Shaping a nanobody to a helix and strand of a DUF3303 protein

This site posed a mixed chemical problem: exposed leucines that invited hydrophobic packing, glutamates that are costly to strip of water, and a strand offering backbone hydrogen bonds. The target was a DUF3303 domain-containing protein from the TACK group, and the binder was a nanobody. All structures and binding outcomes here are computational predictions, and none was measured by experiment.

Target sequence: MRYVLITKPYGDPSRDEVVKAMGIAKRIVENPESAVPNAKLLFAYAGKAKPEFYTAWEASDPEGLAEEFLKFTPLGFHTELLPVESLDEWLARFI

Starting nanobody: EVQLVESGGGLVQAGGSLRLSCVASGITLSNREMAWYRQPPGNERDWVATILDKVSAYADSVKGRFTVSRDNAKNTLYLQMNSLEPEDTATYYCWDFSDRIWGQGTLVTVSS

Computed backbone of the complex, before any changes:
Amino acid sequence: MRYVLITKPYGDPSRDEVVKAMGIAKRIVENPESAVPNAKLLFAYAGKAKPEFYTAWEASDPEGLAEEFLKFTPLGFHTELLPVESLDEWLARFI
Amino acid sequence: EVQLVESGGGLVQAGGSLRLSCVASGITLSNREMAWYRQPPGNERDWVATILDKVSAYADSVKGRFTVSRDNAKNTLYLQMNSLEPEDTATYYCWDFSDRIWGQGTLVTVSS
Repeated sequence: MRYVLITKPYGDPSRDEVVKAMGIAKRIVENPESAVPNAKLLFAYAGKAKPEFYTAWEASDPEGLAEEFLKFTPLGFHTELLPVESLDEWLARFI
Repeated sequence: EVQLVESGGGLVQAGGSLRLSCVASGITLSNREMAWYRQPPGNERDWVATILDKVSAYADSVKGRFTVSRDNAKNTLYLQMNSLEPEDTATYYCWDFSDRIWGQGTLVTVSS
């Protein structure tokens, strides 16, 4: 199963909160299997205009992803967790 | 239009239980990080609980007594409140981080 996680600010996080959030994001990118056991990081991108993060994962269920990404919430960031499929697979259901 | 409507508040004696509901329309809750906040009389809004997928986090003051959950089929967020204390008296709000929307709130009064 594939998931896209979108993490973005929900308030006005302080400079210290943003730095801590960057630290969590860095660990995820550098050691994804350590950060979220039983999940594979497919891609990770940050917005250039504002501190938003976009990650995609292969995992059997989303609980480990939700646990890791809830660490951002006290730092003023929230996460949407979207089950996804490839565009090819989506289009094939309508033929 | 996105709307959140809380219900289930009321007057309850200390030690009692209530279940609050937050019904969403215009959005689907299942993919979103959602929260409960409360505003005690004359005070600021305080965070109570957060849920993402099936995983939740709680303020220290409510851990072990309150449980947040959701029913995706009903597009509804719940807060089960057990072992209520007078300091739990507040207006309770659900919060949608994505659209930055509060509900109208539901009043909980816990008498000693």

Numbering runs sequentially along each chain, without an antibody scheme. In the starting model, the binder's CDR1 loop lay along the strand, with Asn31 and Glu33 making backbone hydrogen bonds to target Leu81 and Thr79. In CDR2, Leu52 and Val55 covered the helix around target Ala66 and Leu70. In CDR3, Phe97 rested against target Tyr10 and His78. This design was the initial running best.

The first variant changed arginine 32 to glutamine and serine 98 to histidine, and scoring it suggested far poorer binding. Binder Arg32 had only grazed target Thr79, while Ser98 had hydrogen-bonded to target Glu80. No reliable bound structure emerged, so losing that bond was only one possible cause.

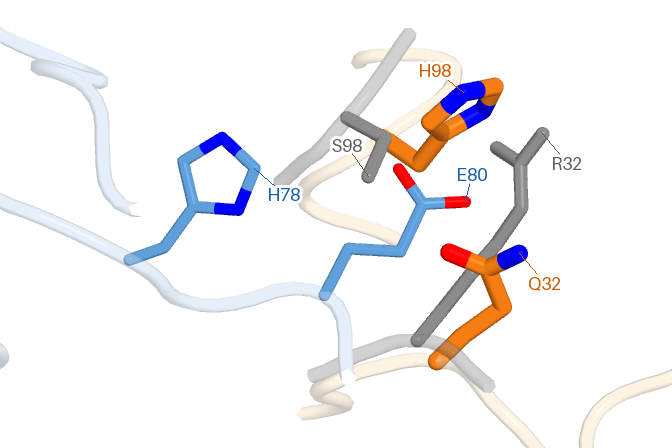
Serine 98 to histidine and arginine 32 to glutamine near target His78 and Glu80, with old side chains gray, new ones orange and target residues blue. Throughout, dashed lines are the polar contacts of just the one model drawn; the discussion ignores those that don't recur across predictions.

When introduced together, serine 56 to lysine and serine 98 to histidine were predicted to impair binding severely. Binder Ser56 had just brushed target Leu70, and again the complex could not be modeled with confidence. The shared histidine became a suspect, perhaps fitting poorly beside target Glu80, but it was never tested alone.

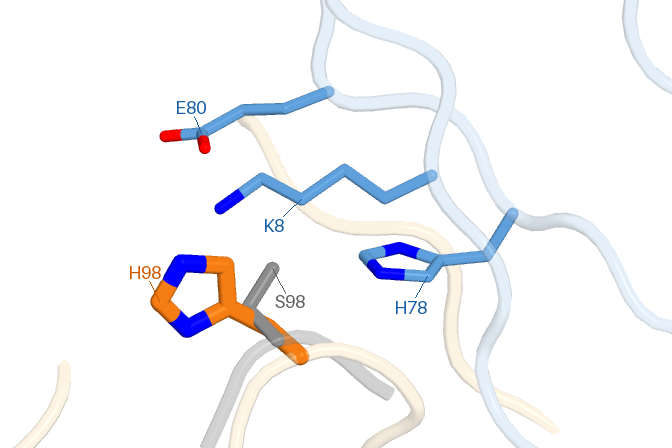
Serine 98 to histidine near target Lys8, His78 and Glu80.

The short version for valine 55 to methionine with arginine 100 to phenylalanine: likely much worse binding. Binder Val55 had sat against target Glu63, Ala66, Glu67 and Leu70, and Arg100 had touched target Tyr10 while hydrogen-bonding to the Pro9 backbone. Methionine is longer than valine and phenylalanine cannot supply that bond, but without a dependable model neither could be blamed.

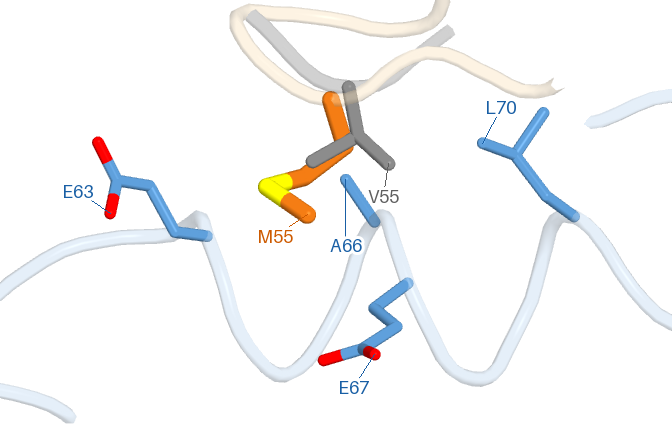
Valine 55 to methionine near target Glu63, Ala66, Glu67 and Leu70.

With asparagine 31 to alanine, arginine 32 to lysine, aspartate 53 to isoleucine and phenylalanine 97 to tyrosine, the complex was expected to form less readily. Binder Lys32 gained a salt bridge to target Glu80, Ile53 reached beyond target Pro62 to Ala66 and Leu81, and Tyr97 added target Thr73. Ala31 kept the backbone bond but no longer touched target Leu82. The new contacts did not pay off, and the lost packing may have been part of the reason.

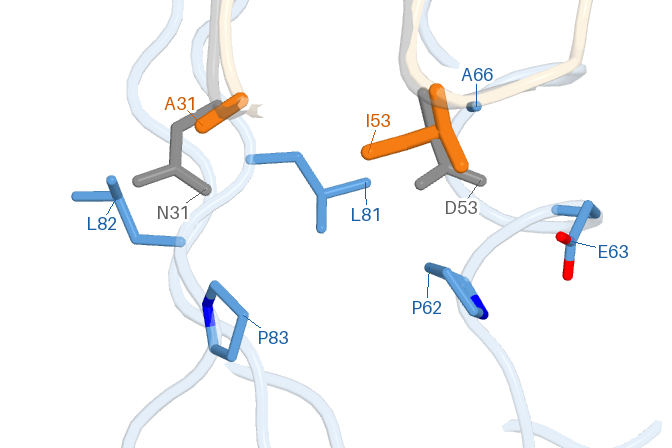
Asparagine 31 to alanine and aspartate 53 to isoleucine near target Pro62, Ala66, Leu81 and Leu82.

Scoring asparagine 31 to tyrosine with lysine 54 to arginine suggested better binding. Binder Tyr31 preserved the backbone bond to target Leu81 and extended its packing from Leu82 to Pro83, both good partners for an aromatic ring. Binder Lys54 had hardly reached target Glu63, whereas Arg54 formed a salt bridge with target Asp61. Either could have helped, and both were carried into the new running best.

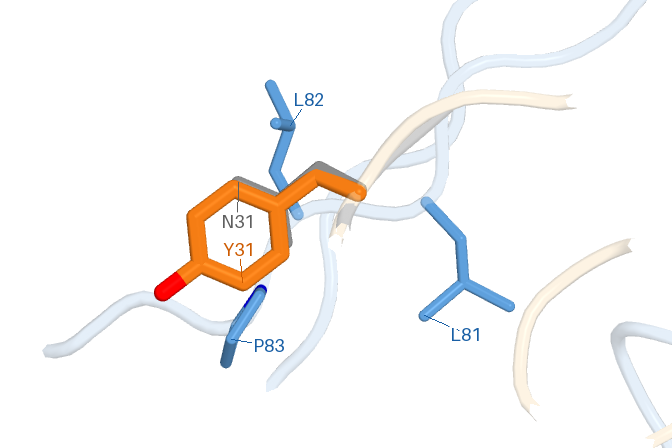
Asparagine 31 to tyrosine near target Leu81, Leu82 and Pro83.

Introduced as a set, leucine 29 to isoleucine, valine 55 to threonine, serine 98 to arginine and arginine 100 to lysine improved predicted binding. Binder Arg98 replaced serine's hydrogen bond to target Glu80 with a salt bridge and lay against His78, though it also approached the like-charged target Lys8. Thr55, similar to valine in shape but more polar, kept the helix contacts except target Glu63. Lys100 retained target Tyr10 without the Pro9 bond, and position 29 had no lasting contact before or after. The salt bridge was a plausible source of the gain, though never isolated. All four edits joined the running best.

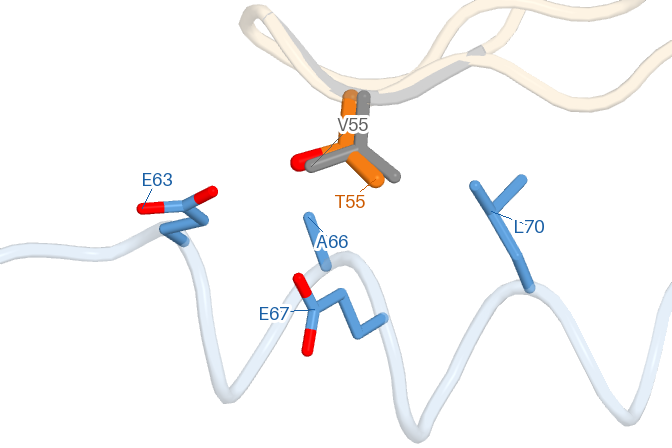
Valine 55 to threonine near target Glu63, Ala66, Glu67 and Leu70.

For arginine 32 to phenylalanine with phenylalanine 97 to tyrosine, the short answer was likely worse binding. Binder Phe32 settled against target Glu80, and Tyr97 touched the same residues as Phe97, which by now included target Thr73. Binder Arg98 lost its salt bridge, and Glu33 its backbone pairing with target Thr79. The ring at 32 may have crowded the glutamate while offering nothing to balance its charge.

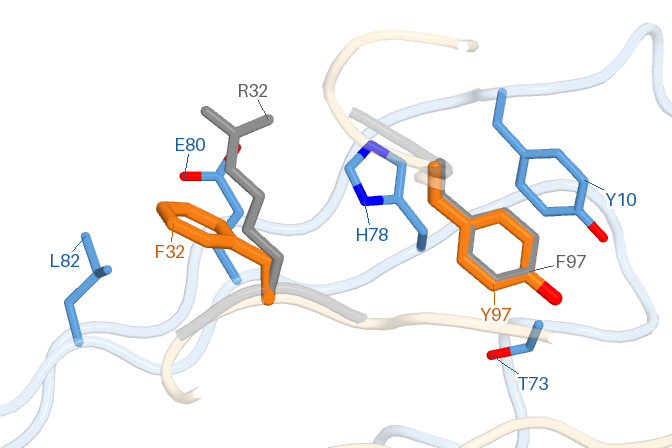
Phenylalanine 97 to tyrosine and arginine 32 to phenylalanine near target Tyr10, Thr73, His78 and Glu80.

Once the binder underwent serine 30 to glutamate and aspartate 53 to leucine, the complex was predicted to form less readily. Position 30 stayed clear of the target. Binder Asp53 had only skimmed target Pro62 and Leu81, while Leu53 pressed against both and Glu63, and binder residues 54 and 55 gained backbone hydrogen bonds involving that glutamate. However, binder Tyr31 left target Leu82, Leu52 left target Thr79, and Glu33 lost its backbone pairing. Helix contact seemed to come at the strand's expense.

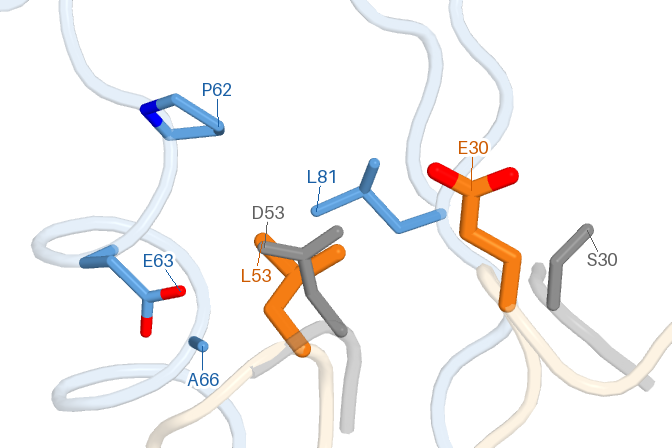
Aspartate 53 to leucine and serine 30 to glutamate near target Pro62, Glu63, Ala66 and Leu81.

Scoring arginine 32 to histidine with aspartate 53 to leucine suggested essentially unchanged binding. Binder His32 made no lasting contact, Leu53 packed as in the previous variant, and Thr50 gained target Thr73. Binder Tyr31 and Glu33 both lost their backbone pairing with the strand, so the contacts did not readily explain the tie. The running best stayed.

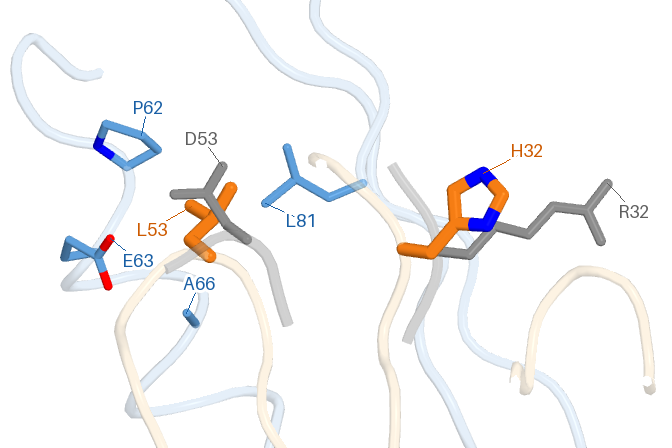
Aspartate 53 to leucine and arginine 32 to histidine near target Pro62, Glu63, Ala66 and Leu81.

When introduced into this binder, threonine 28 to aspartate and serine 56 to glycine improved the modeled binding. Position 28 remained out of contact, and Gly56 merely brushed target Leu70, as serine had. Binder Glu33 even lost its contact with Leu70, and Arg54 its salt bridge to target Asp61. The contacts did not account for the gain, although glycine might have eased a backbone turn. Both edits passed into the running best.

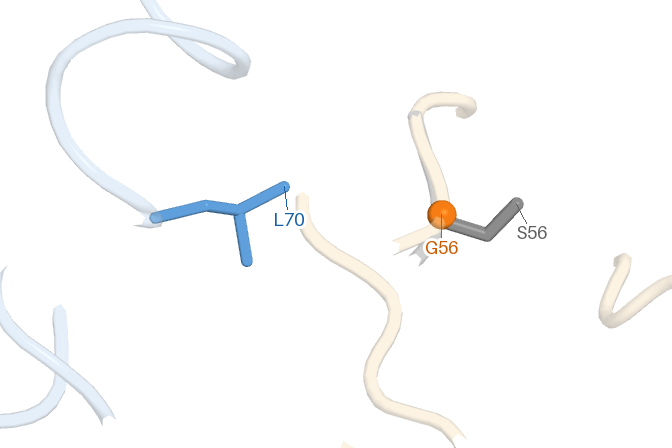
Serine 56 to glycine near target Leu70.

In short, aspartate 53 to leucine with aspartate 99 to alanine meant likely worse binding. Position 99 had no stable contact in either form. Binder Leu53 again packed against target Pro62, Glu63 and Leu81, while Tyr31 shifted from target Leu82 to Leu81 and both CDR1 backbone pairings disappeared. A similar rearrangement had earlier produced a tie, so it could not be the whole explanation.

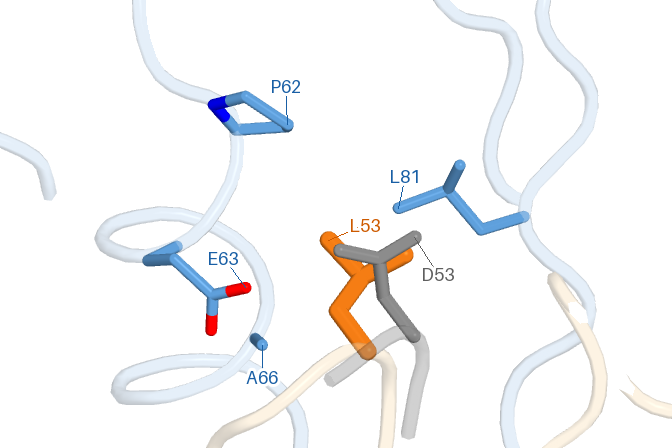
Aspartate 53 to leucine near target Pro62, Glu63, Ala66 and Leu81.

Given tyrosine 31 to tryptophan, aspartate 53 to glycine, arginine 54 to lysine and phenylalanine 97 to tyrosine, the complex was expected to form about as readily. Binder Trp31 kept the backbone bond and target Pro83, trading its packing on Leu82 for Leu81. Gly53 barely reached target Glu63, Lys54 and Thr55 gained hydrogen bonds with that residue, and Tyr97 added no partners. These gains may have offset binder Glu33 losing its backbone pairing and Thr55 losing target Ala66. Nothing was carried forward.

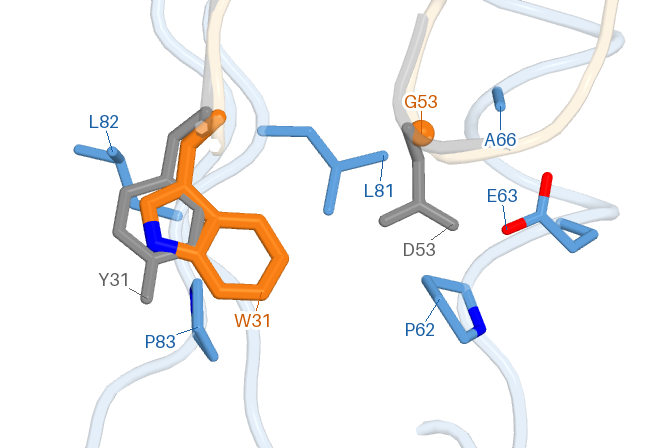
Tyrosine 31 to tryptophan and aspartate 53 to glycine near target Pro62, Glu63 and Leu81 to Pro83.

Scoring arginine 32 to tyrosine with phenylalanine 97 to isoleucine pointed to far poorer binding. Like the earlier phenylalanine, binder Tyr32 lay against target Glu80, and the Arg98 salt bridge and Glu33 backbone pairing vanished. Ile97 kept target Tyr10 and His78 but no longer reached Thr73. The repeat strengthened the case against a large ring at 32, and giving up the flat ring at 97 may have added to the cost.

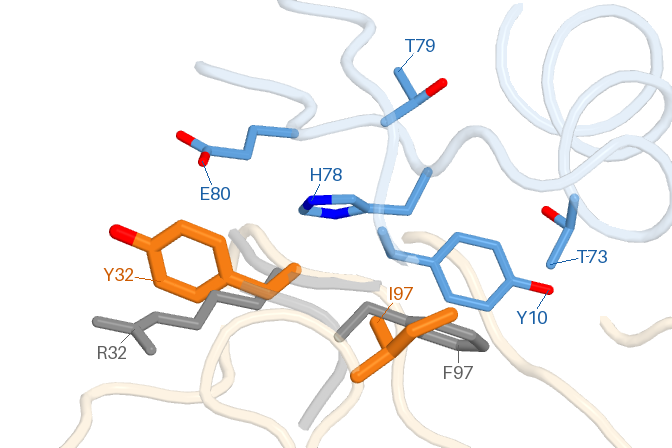
Phenylalanine 97 to isoleucine and arginine 32 to tyrosine near target Tyr10, Thr73, His78 and Glu80.

Introduced together, glutamate 33 to arginine, aspartate 53 to leucine, phenylalanine 97 to tyrosine and aspartate 99 to alanine sharply impaired predicted binding. No trustworthy complex emerged. Binder Glu33 had hydrogen-bonded to target Thr73 and the Thr79 backbone while resting against His78, a role poorly suited to a longer, positive side chain. The other three edits had each appeared in variants that still docked, making Arg33 the leading suspect.

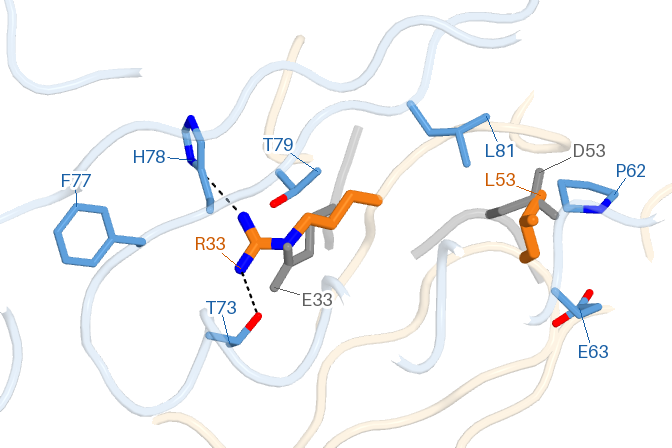
Glutamate 33 to arginine and aspartate 53 to leucine near target Pro62, Thr73, His78, Thr79 and Leu81.

The short version for aspartate 53 to leucine, threonine 55 to valine, alanine 57 to lysine and aspartate 99 to alanine: likely worse binding. Binder Leu53 covered target Pro62, Glu63, Ala66 and Leu81, and Val55 regained Glu63. Lys57 stretched along target Leu70, Lys71 and Pro74, where alanine had only grazed Leu70, and Ala99 made no steady contact. Both CDR1 backbone pairings were lost again, and the broader helix coverage apparently could not compensate.

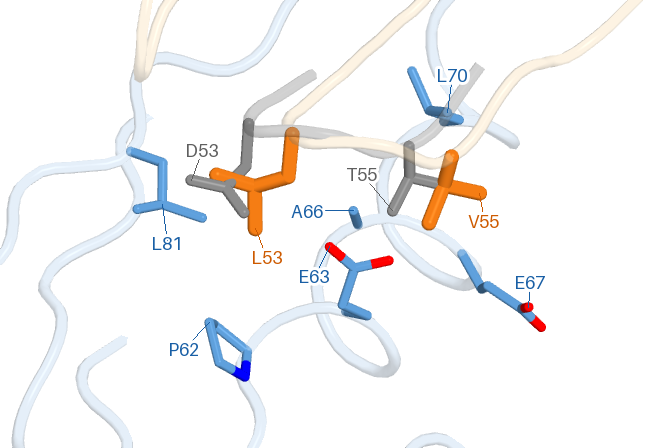
Threonine 55 to valine and aspartate 53 to leucine near target Pro62, Glu63, Ala66 and Leu70.

After aspartate 53 to leucine, arginine 54 to leucine, glycine 56 to proline and lysine 100 to threonine, the complex was predicted to form far less readily. The binder's new leucines gathered around target Glu63, while Pro56 still only skimmed target Leu70. The shorter Thr100 lost target Tyr10, Tyr31 left target Leu82, Leu52 left target Leu81, and Glu33 lost its backbone pairing. Proline may also have strained the loop, but the causes could not be separated.

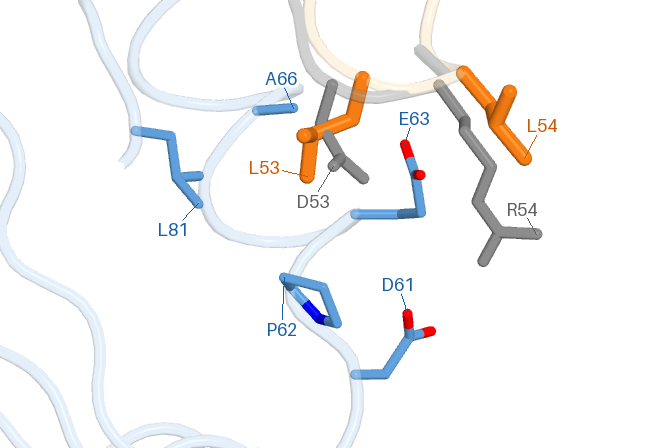
Aspartate 53 to leucine and arginine 54 to leucine near target Asp61, Pro62, Glu63 and Leu81.

Scoring threonine 55 to isoleucine with phenylalanine 97 to tyrosine suggested little change in binding. Binder Ile55 added target Glu63 to threonine's contacts, Tyr97 matched phenylalanine's, and Glu33 lost its backbone pairing. Both positions seemed to tolerate a similarly shaped replacement, and the running best stayed.

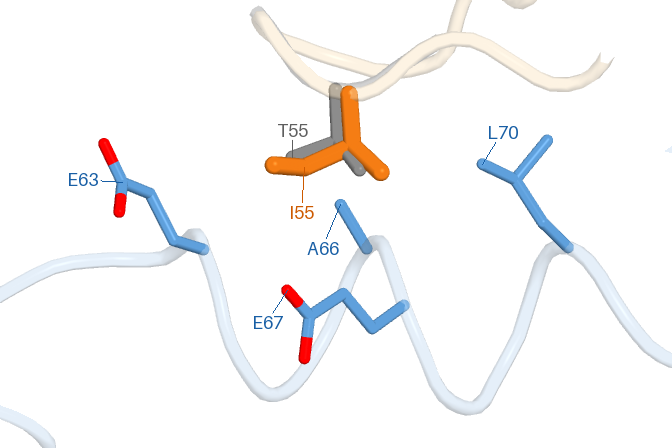
Threonine 55 to isoleucine near target Glu63, Ala66, Glu67 and Leu70.

The overall best therefore carried Asp28, Ile29, Tyr31, Arg54, Thr55, Gly56, Arg98 and Lys100. It had a confidently modeled interface and was predicted to bind far better than the start.

Final nanobody: EVQLVESGGGLVQAGGSLRLSCVASGIDISYREMAWYRQPPGNERDWVATILDRTGAYADSVKGRFTVSRDNAKNTLYLQMNSLEPEDTATYYCWDFRDKIWGQGTLVTVSS

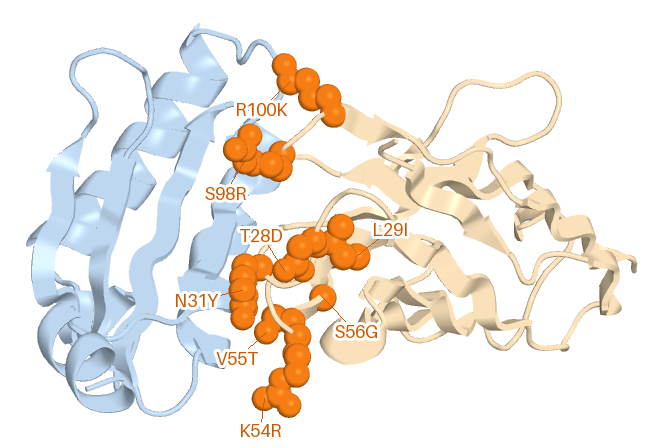
The whole final complex, with the target pale blue, the binder pale orange and side chains that differ from the start as orange spheres.

For this target, the predictions favored a binder that paired with the strand through the backbones of residues 31 and 33. They favored an aromatic side chain at 31 over target Pro83 and its neighboring leucines, and glutamate at 33 to hydrogen-bond with target Thr73 and Thr79. On the helix, the preferred design used Thr50 and Leu52 against target Leu70, a beta-branched residue at 55 and glycine at 56. In CDR3 it had an aromatic ring at 97 against target Tyr10 and His78, arginine at 98 for target Glu80, and a long basic side chain at 100 reaching Tyr10.

The predictions disfavored variants with phenylalanine or tyrosine at 32, arginine at 33 or histidine at 98, and leucine or isoleucine at 53 never accompanied a gain. Because every variant combined edits, these remain inferences, but added helix contact never improved predicted binding when the strand pairing was lost along the way.